# A minibinder for a Nitrospirales exonuclease-like domain

The target comes from a Nitrospirales protein annotated as containing a predicted 3'-5' exonuclease PolB-like domain.

Target sequence: MKVVLDIETVQAPREEWARLAGKLPSRGESEPLGEGYDLFSAGAAEAERRAEDDQYAKSAFDATYSQIVCIGLLEFSDQLEPRGAVAWYGGDERELLRQFWSRLAQNRPSLFITHNGLGFDLPFMKKRSIIHQVKPSS

Starting binder: DDDDDDDYAVVDVDDNGSIVVRFSNGRPVPPLPPSELPQLRPPLEALFEFKRLIRNLYRRHFRRRHRRRR

Structure prediction before any mutation:
């Protein structure tokens, strides 16, 4: 069996990401008192905010901070004749992953066809499966 | 005798539109035989149509789940 695979993911809310990443400023640090009219401090704070915004934007592609909301699978014969389409969405990410791996275990693909799936979809699904303790195949 | 022996290949379209082929062990692969490239065109065309479809499924699901909080 040969398959087309694609996923959709959702990023954690900014506040949850910051908590997981340890990006919220520690109030126990030796920070200046709240008199923020030092121009060097204002410029440094703006640069740090931009760096944090960039880090948050990148977290959308990181399986630690994002989760799968839809898994789509197009199934083809070994002769690339269409056999079906399946989509898992809604509900619990663990259940989506369990159903996906269970489908593949019934008919193991010899070929995956993806768009950036080597760098994103496949590693993302494997990492989320580890987080949920779901066995990729059995 | 382990799952590590289950080999598969990946045909991947990168952001530049280039086709990359990898085996499950991550080794570089020889180029696809020219006779196989035309056979891949229908599923590659289906891939991009399918990406739009599953994105639409996510948007419908997310909007329904988001409304639960009202």
């Amino acid at each position: 069996m040969k398959v087309v695979l694609d996923i959709e993911t959702v990023q954690a809310p900014r506040e949850e990401w910051a908590r997981l990443a340890g990006k919220l400023p520690s109030r126990g640090e030796s920070e200046p008192l709240g008199e923020g009219y030092d121009l060097f401090s204002a410029g440094a704070a703006e640069a740090e905010r931009r760096a944090e915004d960039d880090q948050y934007a990148k977290s959308a592609f990181d399986a630690t901070y994002s989760q799968i909301v839809c898994i789509g699978l197009l199934e083809f014969s070994d002769q690339l004749e269409p056999r079906g389409a399946v989509a898992w969405y809604g509900g619990d990410e663990r259940e989506l992953l369990r159903q996906f791996w269970s489908r593949l275990a019934q008919n193991r693909p010899s070929l995956f066809i993806t768009h950036n799936g080597l760098g994103f979809d496949l590693p993302f699904m494997k990492k989320r499966s580890i987080i949920h303790q779901v066995k990729p195949s059995s | 005798d382990d799952d590590d022996d289950d080999d598969y290949a990946v045909v991947d379209v990168d952001d530049n539109g280039s086709i990359v082929v990898r085996f499950s062990n991550g080794r570089p692969v020889p180029p696809l035989p020219p006779s196989e490239l035309p056979q891949l065109r229908p599923p590659l065309e289906a891939l991009f149509e399918f990406k739009r479809l599953i994105r639409n499924l996510y948007r419908r699901h997310f909007r329904r789940r988001h409304r639960r909080r009202r």

The 70-residue binder pairs its first strand with the target strand around F112 and T114. Its helix lies across the target's sheet, from F76 and I113 past D6 and E8 to Y89, and ends in an arginine-rich tail. All structures and binding changes here are computed predictions, not observations.

Mutations always name binder residues. Each candidate is built from the running best and compared with it.

## The strand and the middle of the helix

Problem 1. What do D12→Q and A46→L do? D12 hydrogen-bonds to target T114 and the backbone of N116, G117 and L118; A46 grazes target L74 and F76.

Solution. The calculation disfavors the pair and finds no reliable placement. A short carboxylate probably suits that backbone loop better than a longer amide, though A46→L may contribute.

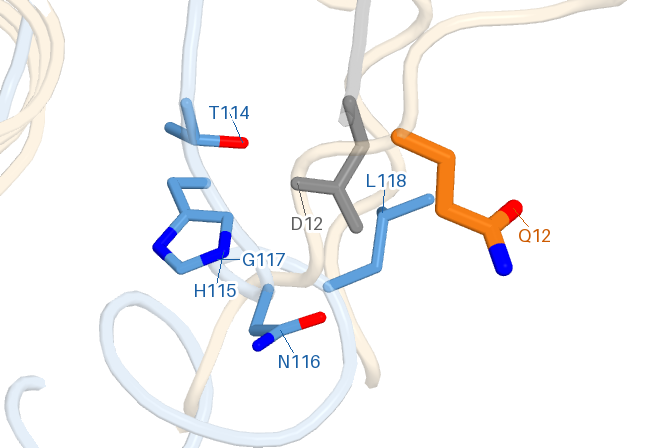
D12→Q near target T114 to L118, overlaid on the earlier pose, with the old side chain gray, the new orange and the target blue. Throughout, dashed lines are the polar contacts of just the one model drawn; the description keeps to bonds found in a majority of the models.

Problem 2. How do L40→I, P43→L and L47→S fare? L40 brushes target L80 and I113, P43 rests on target F76, L80 and I113, and L47 on target V4, T114 and H115.

Solution. The modelled interface deteriorates, and the pose becomes uncertain. Serine may be too small and polar to replace the leucine, but no mutation is isolated.

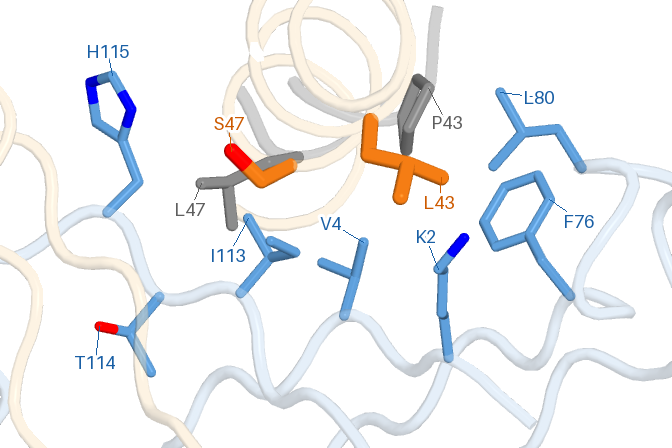
P43→L and L47→S near target V4, F76, I113 and H115.

Problem 3. What follows from L47→F, K51→T and I54→Y? L47 covers target V4, T114 and H115, K51 forms a salt bridge with target D6, and I54 meets target D6, E8 and C70.

Solution. This candidate is disfavored, with no dependable pose. Threonine cannot keep the salt bridge, and the rings may crowd the sheet.

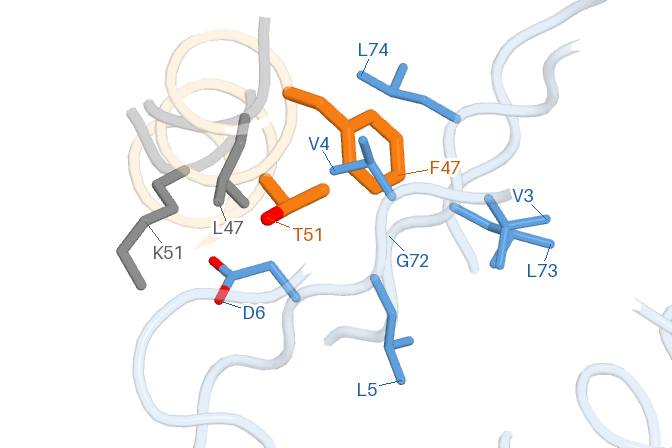
L47→F and K51→T near target V4, D6 and L74, overlaid on the earlier pose.

## The strand, helix and tail

Problem 4. What about A9→V and R68→V? A9 pairs its backbone with target S110 and F112, while R68 makes no lasting contact.

Solution. The calculation strongly favors them, and both enter the running best. V9 keeps the F112 pairing, loses that with S110 and leans on target L111; V68 stays uninvolved. Valine's strand preference and added nonpolar contact could explain the gain, though the mutations are not separated.

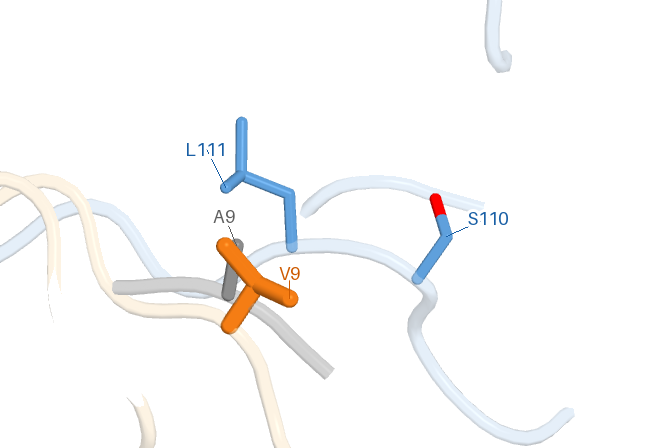
A9→V beside target S110 and L111.

Problem 5. How do L47→A and R67→F compare? L47 sits against target V4, T114 and H115; R67 has no steady partner.

Solution. The modelled interface deteriorates sharply, leaving the placement unresolved. Serine, phenylalanine and alanine at 47 all appear in disfavored candidates, suggesting a site sized for leucine.

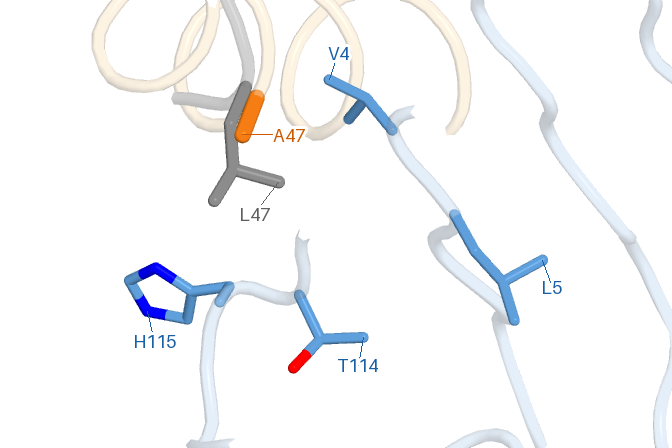
L47→A near target V4, T114 and H115.

Problem 6. What happens with D12→E and D14→W? D12 bonds to target T114 and the following loop, and D14 skims target H115 and N116.

Solution. The pair is strongly disfavored and cannot be placed reliably. Glutamate keeps the charge, so length may matter at 12, although the bulky tryptophan could also be responsible.

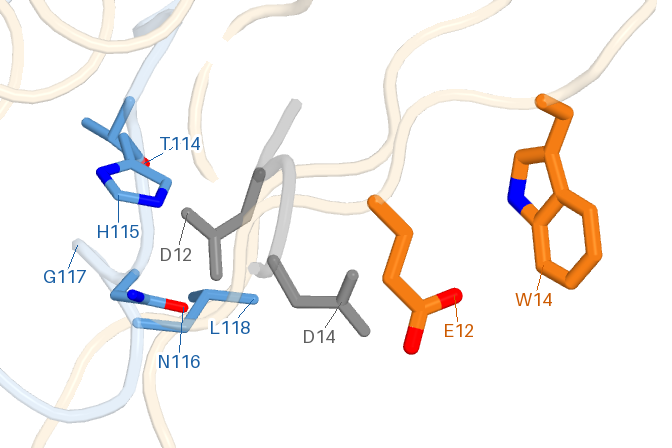
D12→E and D14→W near target T114 to L118, overlaid on the earlier pose.

Problem 7. Where do D12→Q, F50→A and L57→A lead? D12 holds the same target loop, F50 covers target G72, L73 and L74, and L57 meets target C70 and Y89.

Solution. A large deterioration follows in the modelled interface, with no trustworthy pose. Removing nonpolar helix surface probably compounds the loss of the aspartate.

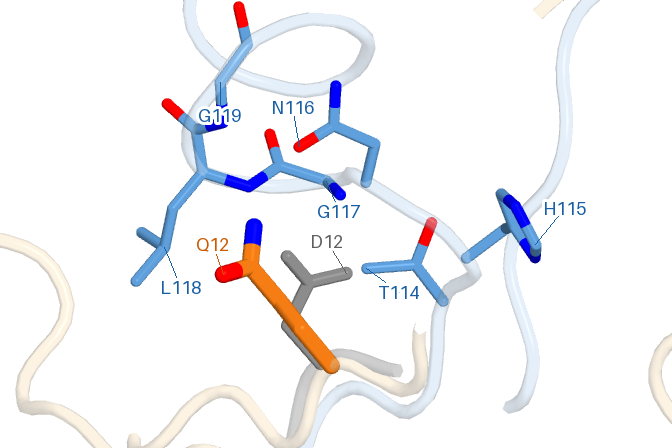
D12→Q near target T114 to G119.

## Along the helix and strand

Problem 8. What comes of Q39→A, I54→L and R55→Y? Q39 grazes target L80, I54 touches target E8, C70 and G72, and R55 barely reaches target E8.

Solution. The modelled interface improves, and all three are carried forward. L54 contacts target D6, E8 and G72, while A39 and Y55 remain marginal. The tail also engages: binder H66 and V68 pair with the backbone of target Q11 and T9, and binder R67 forms a salt bridge with target E8. These contacts may explain the gain, but their cause is unclear.

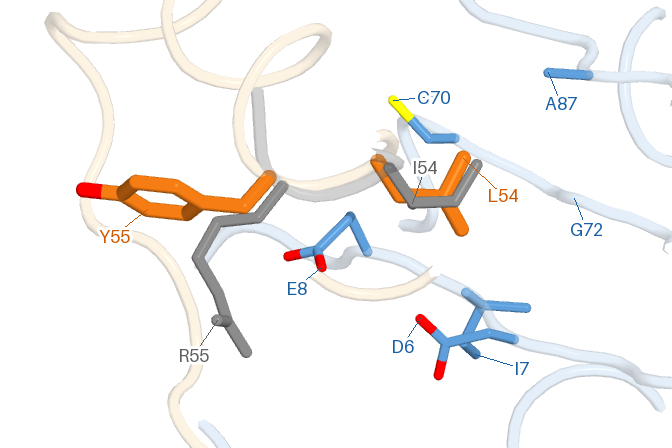
I54→L and R55→Y near target D6, E8, C70 and G72.

Problem 9. How do V11→F and D15→F perform? V11 pairs with target F112 and T114 and touches L111; D15 hydrogen-bonds to target H115 and N116.

Solution. They are heavily disfavored by the calculation. F11 keeps the pairing but trades target L111 for I113, and F15 retains a backbone bond to target N116 but loses H115. Binder D12 also loses its bond to target L118, suggesting that the rings disturb the strand's seating.

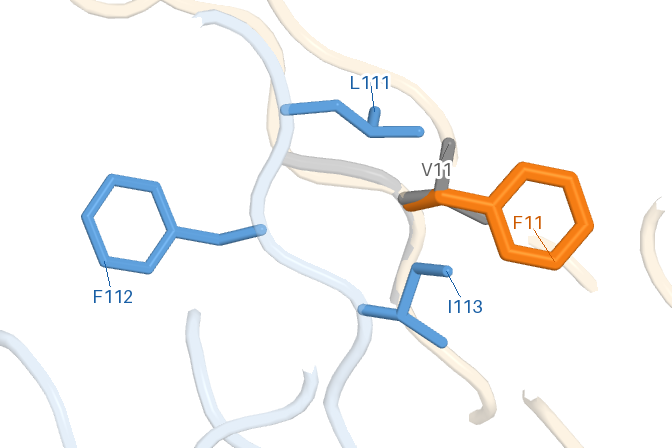
V11→F beside target L111, F112 and I113.

Problem 10. What is the effect of L57→I and R69→K? L57 rests on target Y89, and R69 brushes target F61.

Solution. The calculation favors this candidate, which becomes the running best. I57 reaches target C70 as well as Y89, while K69 stays peripheral. Binder L54 gains target C70 and binder F62 gains target Y89, so a snugger helix is the likely reason.

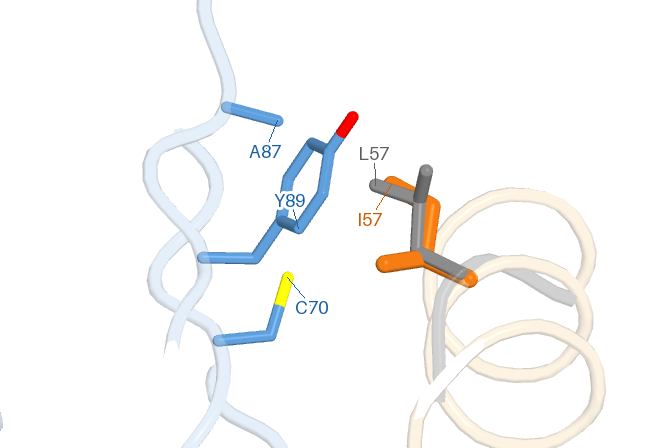
L57→I near target C70, A87 and Y89.

## The tail and the helix's charged contacts

Problem 11. What do D5→E, K51→R and H66→P bring? D5 grazes target R108, K51 bonds to target D6 and H115, and H66 pairs with target Q11.

Solution. The modelled interface deteriorates. E5 loses its faint contact, but R51 keeps the lysine's partners and P66 keeps the pairing while resting against Q11. The contacts do not explain the decline.

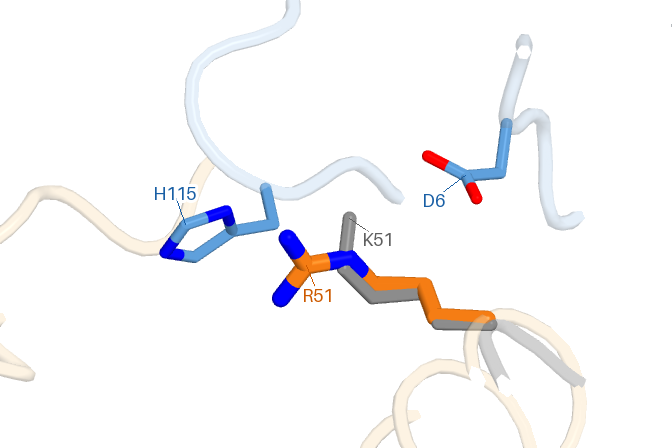
K51→R beside target D6 and H115.

Problem 12. And R59→K with H66→P? R59 has no regular target contact; H66 bonds to the backbone of target Q11.

Solution. The calculation is essentially indifferent, and neither is kept. K59 stays free and P66 retains the bond, presumably through its carbonyl. Proline seems tolerated, pointing toward D5→E or K51→R in the previous decline.

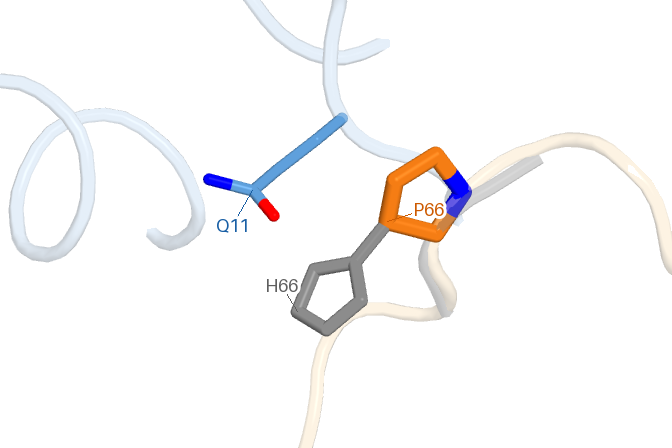
H66→P beside target Q11.

Problem 13. How does R65→L fare with H66→P? R65 lies on target V10, and both old residues hydrogen-bond to the backbone of target Q11.

Solution. This pair is disfavored. P66 keeps its bond, whereas L65 keeps only the V10 contact. Since proline appears tolerated, the lost arginine hydrogen bond is the likelier cause.

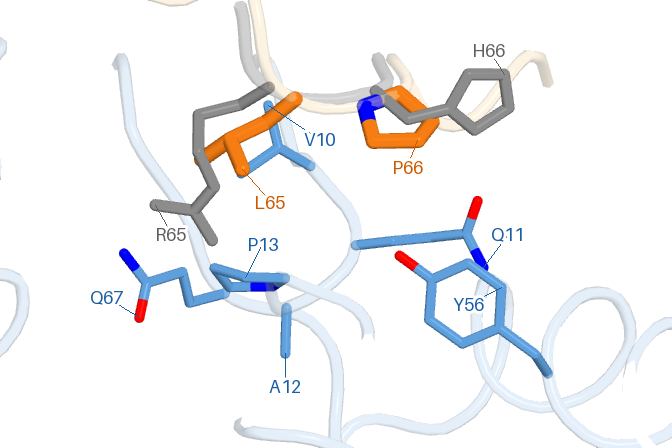
R65→L and H66→P near target V10, Q11 and Q67.

Problem 14. What if K51→R, R65→L and H66→P are combined? K51 engages target D6 and H115, R65 target V10 and Q11, and H66 target Q11.

Solution. The modelled interface deteriorates here too. R51 and P66 preserve the old contacts, but L65 again lacks the bond to Q11, which plausibly accounts for some of the loss.

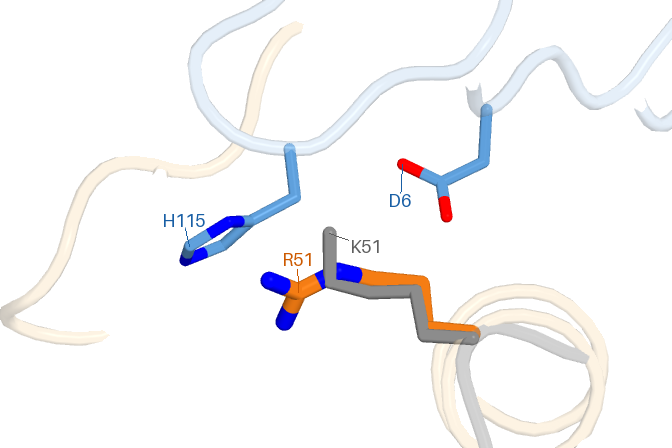
K51→R near target D6 and H115.

Problem 15. What results from R65→S and R67→E? R65 contacts target V10 and Q11, and R67 forms a salt bridge with target E8.

Solution. The calculation disfavors the change. Neither new residue holds the target, and binder F62 leaves target Y89 and G90. Serine probably lacks the reach, and glutamate would be expected to repel E8.

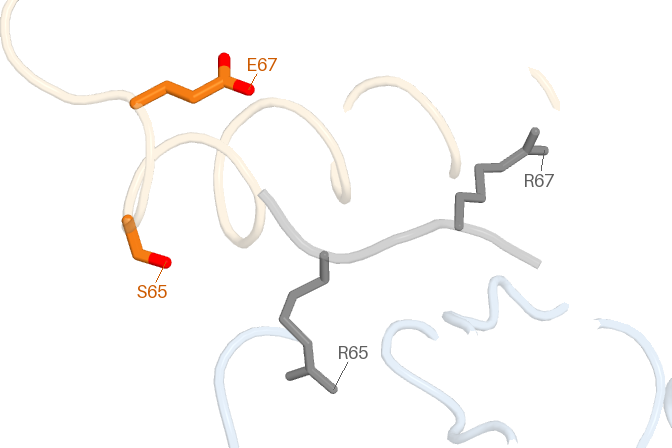
R65→S and R67→E, with the old binder overlaid on the new pose and no target residue close enough to draw.

## The helix against the sheet

Problem 16. How do K51→Y and H61→M turn out? K51 bonds to target D6 and H115, and H61 leans on target Y89.

Solution. The modelled interface deteriorates greatly. M61 still meets Y89, but Y51 only skims target D6 and E8. Binder K69 picks up a salt bridge with D6, yet this apparently cannot replace the buried lysine's contacts.

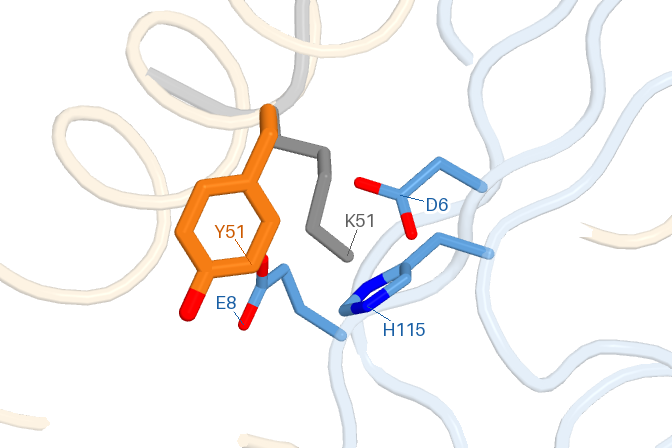
K51→Y near target D6, E8 and H115.

Problem 17. What do P42→E, F50→L and R63→P change? F50 covers target G72, L73 and L74; the other two have no steady contact.

Solution. The modelled interface holds about level, and none is adopted. L50 contacts target D6, G72 and L74, while E42 and P63 stay free. Leucine seems to supply enough nonpolar surface here.

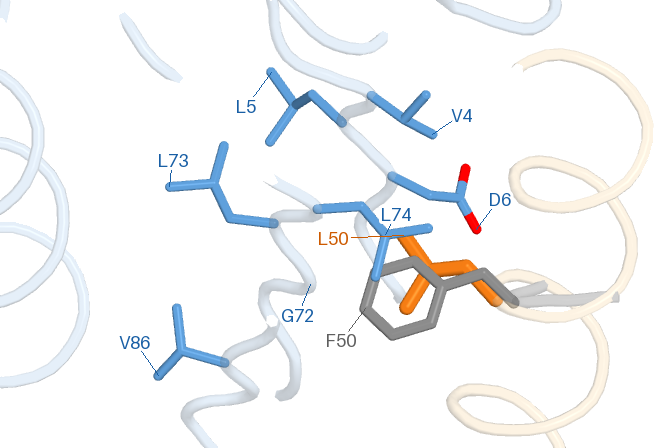
F50→L near target D6, G72, L73 and L74.

## The final design

Candidate 10 is the overall best, carrying A9→V, Q39→A, I54→L, R55→Y, L57→I, R68→V and R69→K. The calculation strongly favors it over the start and is confident of its interface.

Final binder: DDDDDDDYVVVDVDDNGSIVVRFSNGRPVPPLPPSELPALRPPLEALFEFKRLLYNIYRRHFRRRHRVKR

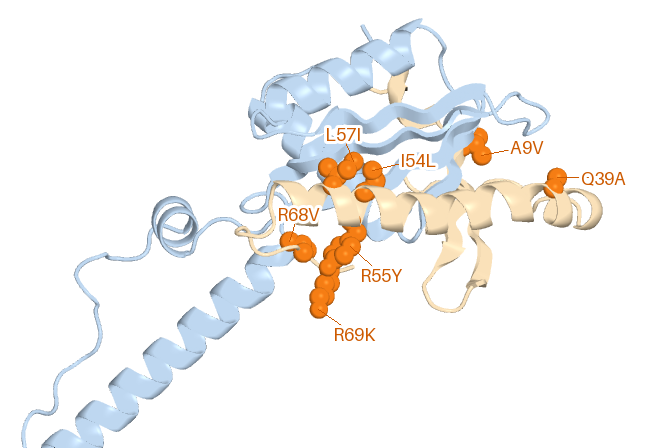
The final complex, with the target pale blue, the binder pale orange and side chains that differ from the start as orange spheres.

## What this target wants

Most mutations come in groups, so preferences at single positions are inferences. The predictions favor a valine-rich binder strand at 9 to 11, paired with the target's strand around F112. They favor short aspartates at binder 12 and 15, bonding to the target's T114 to L118 stretch.

On the binder helix, they favor leucine at 47, phenylalanine or leucine at 50, leucine at 54 and isoleucine at 57 against the target's sheet, with lysine at 51 for target D6 and H115. In the favored tail, V68 pairs with target T9, while arginines at 65, 67 and 70 reach target Q11, E8, and D6 and D121, respectively.

The predictions argue against lengthening binder D12, placing large rings along the strand, resizing L47, or removing the positive side chains at 51, 65 and 67.